The target was the small ribosomal subunit protein uS19: MPRSIKKGPFVDNHLIKKVEKAVAGNDKRPIKTWSRRSMIVPEMVGLTIAVHNGRLHVPVYVTENMVGYKLGEFAATRTFRGHSGDRKAKGAEESKASE

The starting binder was a nanobody, numbered here sequentially, like the target: QVQLQESGGGLVQAGGSLRLSCVASGRITDGDLDVWFRQAPGKERKFVAAIWLTSIKNAESVKGRFTISRDNAKNTVHLQMNSLKPEDTAVYYCHSIYADTEAKYWGKGTQVTVSS

The site spanned target K7 to F10, M39 to V45 and E64 to K70, mixing helices with loops and hydrophobic side chains with charged ones. All structures and effects on binding were computed, and none was tested experimentally.

## Mutant 1

We began with L to I at position 33, A to N at position 50 and T to S at position 54. The prediction was stronger binding, and all three were carried forward.

In CDR1, I33 kept leucine's contacts with target P42 and V67 and added V41. In CDR2, N50 rested against P42, which alanine had only grazed, while position 54 stayed free. The pose shifted, bringing binder I97 onto target V67 but losing polar bonds to target R3 and N65. Better hydrophobic packing may have outweighed those losses.

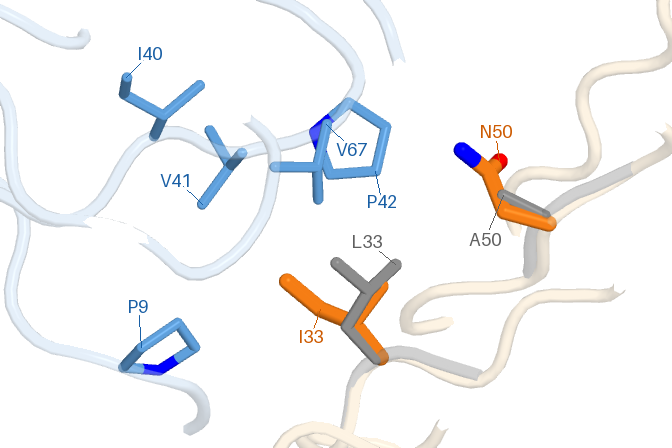
Replacements at 33 and 50 near target V41, P42 and V67, with old side chains gray, new ones orange and target residues blue. These views use one predicted model apiece and draw its polar contacts as dashes; the text counts only contacts that most of the models share.

## Mutant 2

Next came A to S at position 99 and K to N at position 104, both in CDR3. Predicted binding was greatly diminished.

A99 had lain against target G8 and P9, while K104 had touched Y69 and hydrogen-bonded to the G68 backbone. Serine added polarity and asparagine shortened the reach, but no reliable pose emerged to show which mattered.

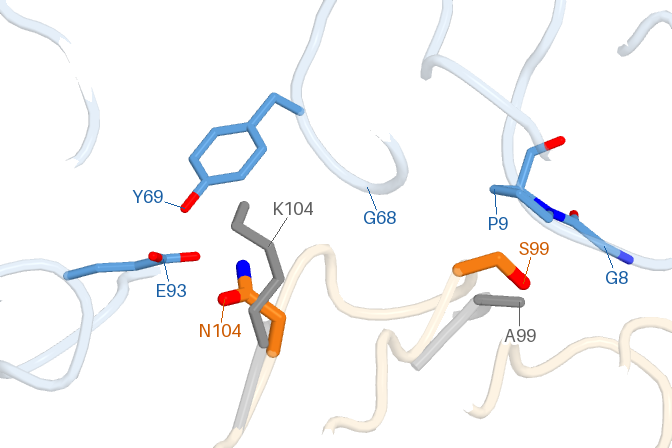
Replacements at 99 and 104, overlaid on the earlier pose near target G8, P9, G68 and Y69.

## Mutant 3

With D to Q at position 30 and Y to Q at position 105, modeled binding was impaired. Neither position held a steady contact before or after, so the contacts left this unexplained.

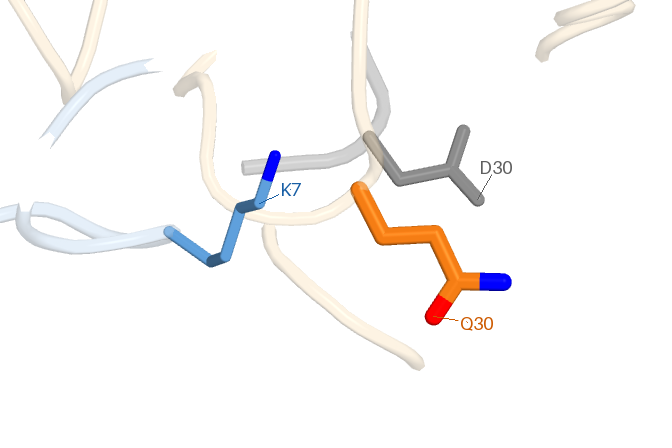
D to Q at position 30, near target K7.

## Mutant 4

For I to L at position 33, W to Y at position 52 and A to S at position 99, the prediction was sharply down.

W52 in CDR2 had covered target P9, V41, P42 and E43. The mutant could not be placed confidently; perhaps two new hydroxyls suited this largely nonpolar surface poorly.

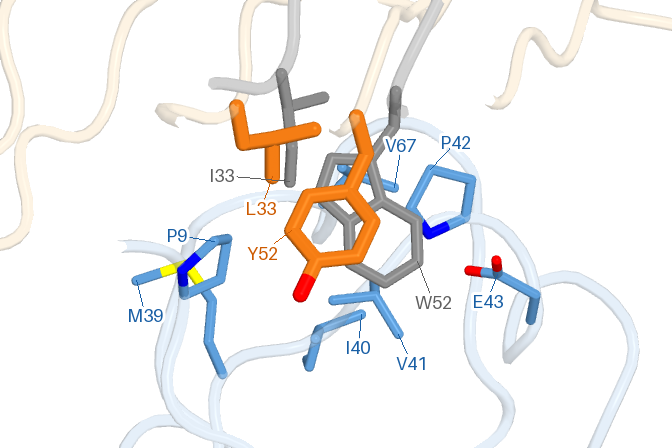
Replacements at 33 and 52, near target P9, V41, P42 and V67.

## Mutant 5

We then examined I to M at position 97, K to R at position 104 and Y to G at position 105. Computed binding was much weakened.

I97 had nestled against target M39, V67 and G68, with K104 also at G68. Hydrophobicity and charge survived at those positions, so shape or a loosened CDR3 may have mattered, though the pose was uncertain.

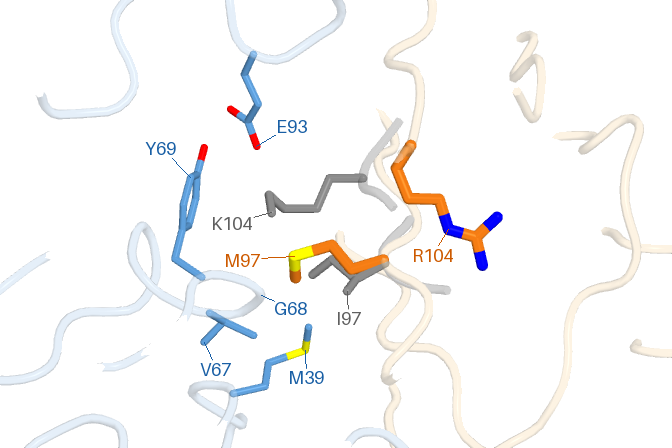
Replacements at 97 and 104, overlaid on the earlier pose near target M39, V67, G68 and Y69.

## Mutant 6

The mutant with D to E at position 30, A to Y at position 99 and Y to P at position 105 was predicted to be severely impaired.

Only A99 had made steady contact. Tyrosine might have crowded target G8 and P9, or proline distorted CDR3; no dependable pose settled it.

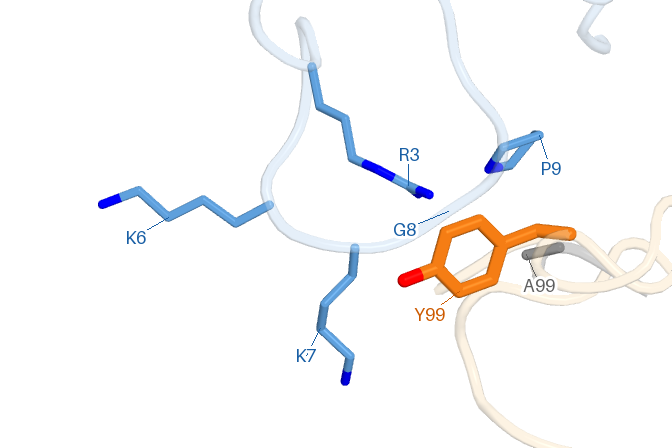
A to Y at position 99, overlaid on the earlier pose near target G8 and P9.

## Mutant 7

For I to L at position 33, Y to P at position 98 and A to S at position 99, expected binding fell steeply.

The pose became unreliable. Y98 had no steady contact, but proline restricts the backbone and could have displaced neighboring I97 and position 99 from the target.

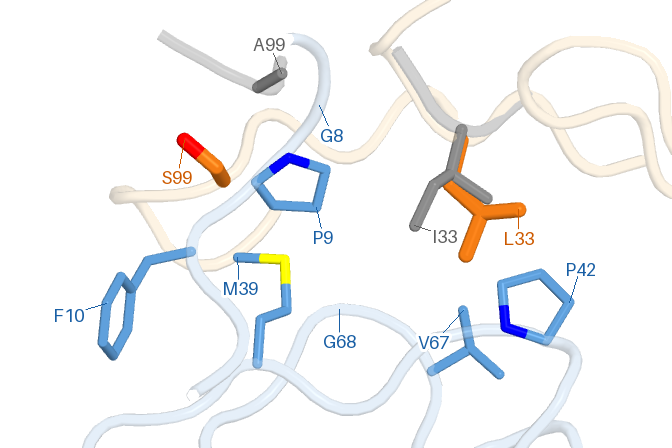
Replacements at 33 and 99, overlaid on the earlier pose near target G8, P9, P42 and V67.

## Mutant 8

Here we had D to N at position 30 and I to A at position 33. Modeled binding was greatly reduced.

No convincing complex formed. D30 had no lasting contact, so a plausible cause was alanine being too short to cover target V41, P42 and V67.

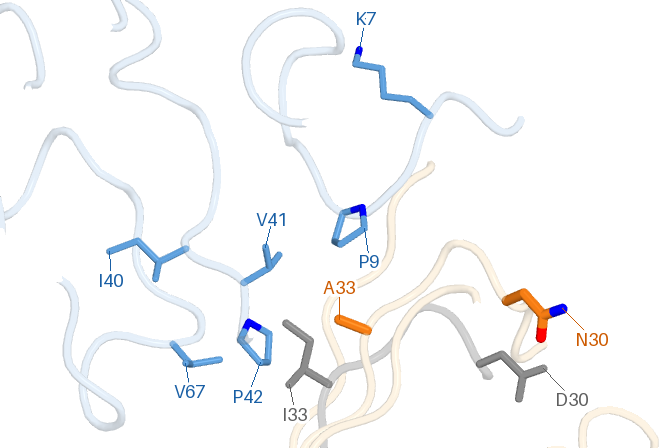
Replacements at 30 and 33, with target K7, V41, P42 and V67.

## Mutant 9

With G to R at position 31 and E to R at position 102, predicted binding was impaired.

G31 had just brushed target G8 and P9. E102 in CDR3 had touched target M39 and formed a salt bridge with K70. Arginine there would face a like charge, although the new pose was too uncertain to confirm repulsion.

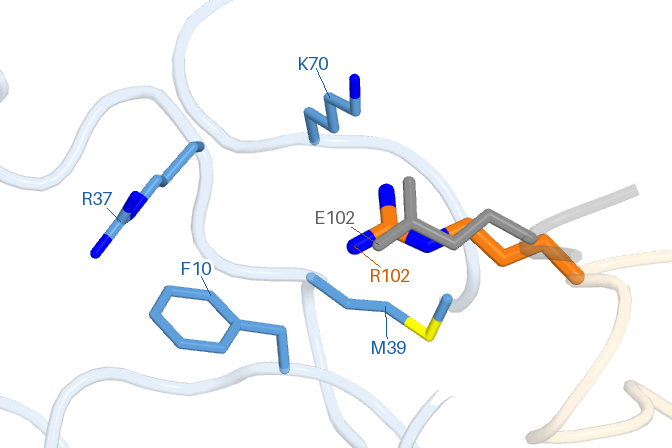
E to R at position 102, near target M39 and K70.

## Mutant 10

For I to R at position 33 and E to Y at position 102, computed binding was far lower.

One replacement brought charge to a hydrophobic contact, and the other removed the charge paired with target K70. Either could explain the absence of a reliable pose.

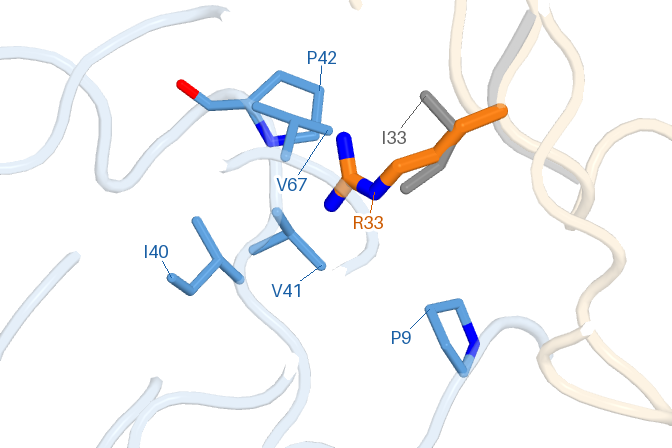
I to R at position 33, overlaid on the earlier pose near target V41, P42 and V67.

## Mutant 11

Next were I to Y at position 33 and N to T at position 50. Predicted binding was heavily diminished.

Both original residues had touched target P42. A bulky ring and a branched threonine may have fitted poorly around it, but the placement was doubtful.

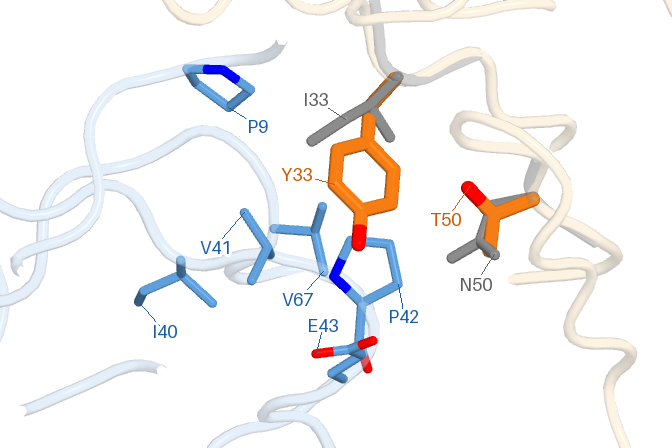
Replacements at 33 and 50, overlaid on the earlier pose near target V41, P42 and V67.

## Mutant 12

Combining G to F at position 31, I to Y at position 33 and K to A at position 57 left modeled binding badly impaired.

K57 in CDR2 had only skimmed target P42, V45 and E64. Two added rings may have crowded CDR1, though no trustworthy pose showed this.

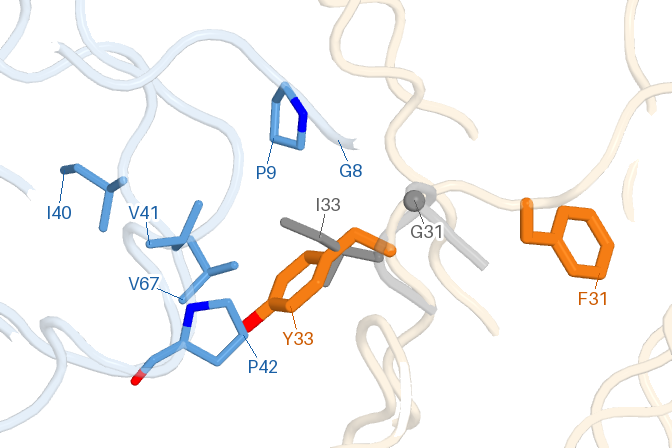
Replacements at 31 and 33, overlaid on the earlier pose near target G8, P9, P42 and V67.

## Mutant 13

For K to N at position 57, E to T at position 102 and Y to T at position 105, the forecast was much weaker binding.

The pose was again uncertain. Like arginine and tyrosine, threonine at 102 could not form a salt bridge with target K70, suggesting that the acid mattered.

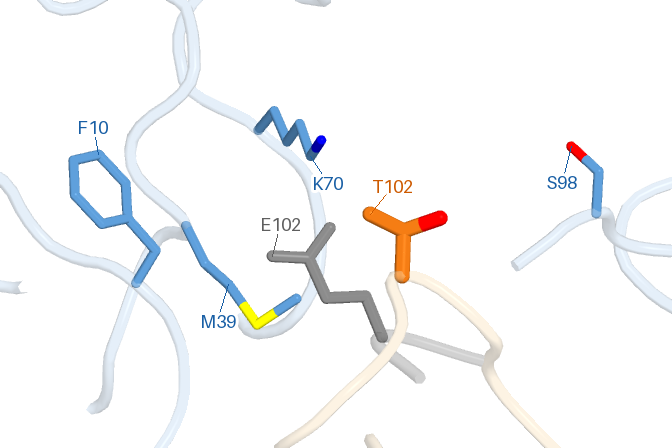
E to T at position 102, overlaid on the earlier pose near target M39 and K70.

## Mutant 14

We examined W to F at position 52 with Y to R at position 105. Predicted binding was enhanced, and this became the best design so far.

F52 retained tryptophan's contacts with target P9, V41, P42 and E43, while position 105 stayed unengaged. The smaller nonpolar ring may have fitted more comfortably, but the unchanged contacts could not establish why the pair helped.

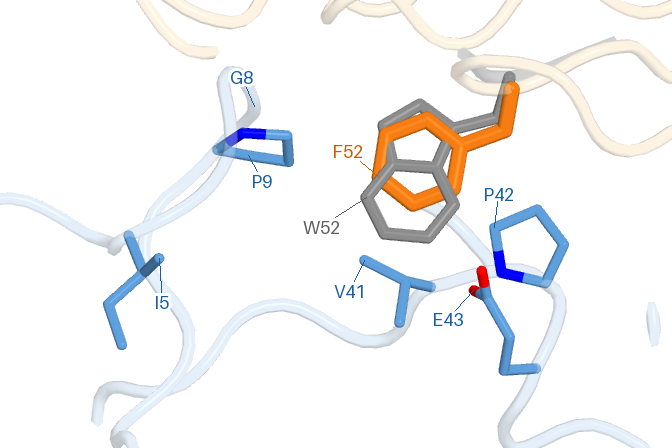
W to F at position 52, near target P9, V41, P42 and E43.

## Mutant 15

With I to T at position 33, F to Y at position 52 and L to D at position 53, expected binding was strongly impaired.

L53 had leaned on target K7. All three replacements added polarity where hydrophobic side chains had packed, which may explain why no firm pose was found.

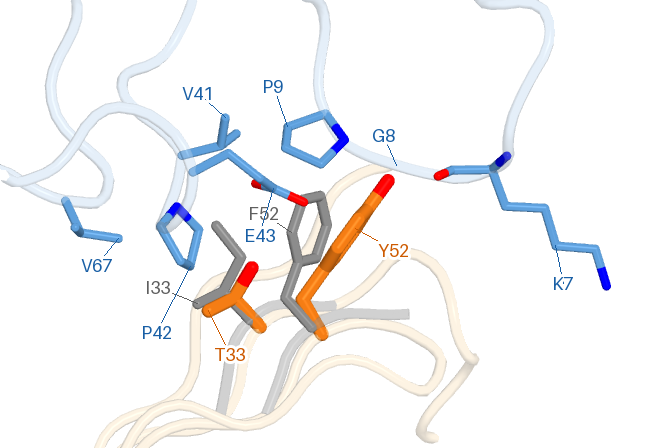
Replacements at 33 and 52, overlaid on the earlier pose near target P9, V41, P42 and V67.

## Mutant 16

For S to A at position 55 and R to Y at position 105, computed binding was up, making this the best design so far.

Neither position made steady contact before or after. However, binder K57 gained a salt bridge with target E64, so the benefit may have been indirect.

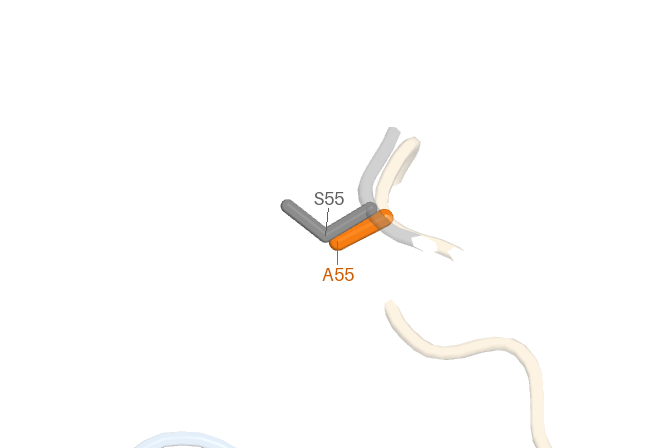
S to A at position 55, with no target residue close enough to draw.

## Mutant 17

Then came Y to F at position 98 and A to R at position 103. Predicted binding was essentially unaffected, and neither was kept.

Both positions remained without steady contacts. Binder E102 gained a hydrogen bond to the target F10 backbone, without evident benefit.

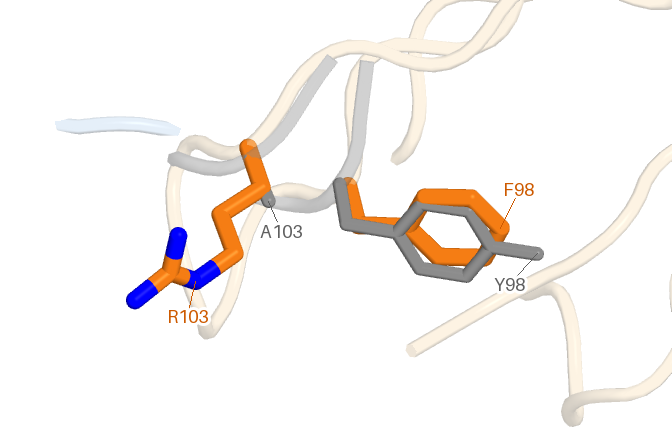
Replacements at 98 and 103, with no target residue close enough to draw.

## Mutant 18

The mutant with G to S at position 31, N to A at position 50 and K to R at position 57 was predicted to bind far more weakly.

By now N50 and K57 both bonded to target E64, and K57 also to the P42 backbone. Alanine removed a hydrogen-bonding group and arginine changed the geometry, possibly disrupting this network; no secure pose remained.

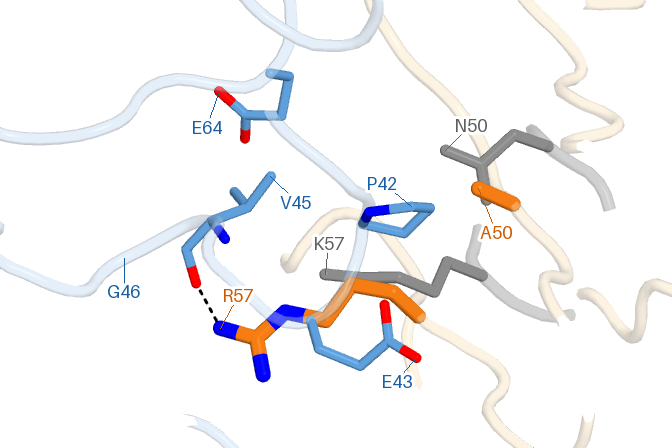
Replacements at 50 and 57, near target P42, V45 and E64.

## Mutant 19

For I to L at position 33, N to A at position 50 and A to G at position 99, modeled binding dropped sharply.

The pose was unreliable. Two reversions to starting residues probably gave up contacts with target V41 and E64, while glycine removed the methyl facing target G8 and P9.

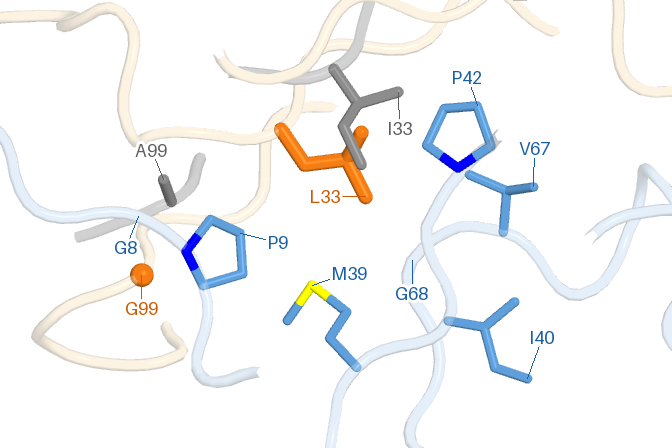
Replacements at 33 and 99, near target G8, P9, P42 and V67.

## What this target wanted

Mutant 16 was best overall, with a confidently modeled interface and far stronger predicted binding than the start: QVQLQESGGGLVQAGGSLRLSCVASGRITDGDIDVWFRQAPGKERKFVANIFLSAIKNAESVKGRFTISRDNAKNTVHLQMNSLKPEDTAVYYCHSIYADTEAKYWGKGTQVTVSS

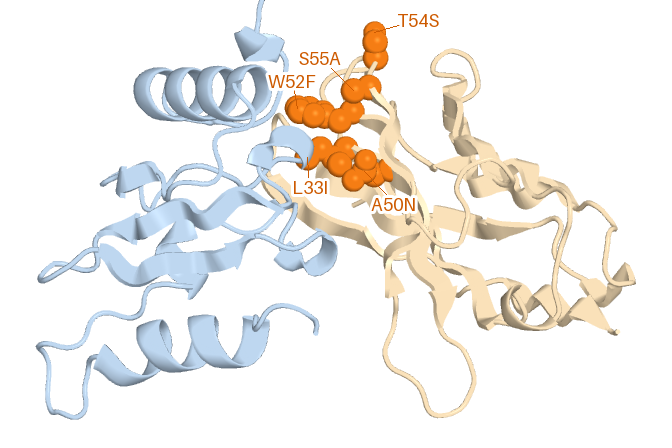
The final complex, with the target pale blue, the binder pale orange and side chains differing from the start as orange spheres.

Replacements always came in groups, so individual preferences remained inferences. The predictions favored a hydrophobic center: binder I33 on target V41, P42 and V67, F52 on P9 and V41 to E43, I97 on M39, V67 and G68, and a small A99 against G8 and P9.

Around it, they favored matched polar groups: binder N50 and K57 for target E64, acidic E102 for K70, and K104 for the G68 backbone, with framework F47 also packing against E64. They disfavored adding polarity to the center, resizing positions 33 or 99, losing the acid at 102, and putting proline into CDR3.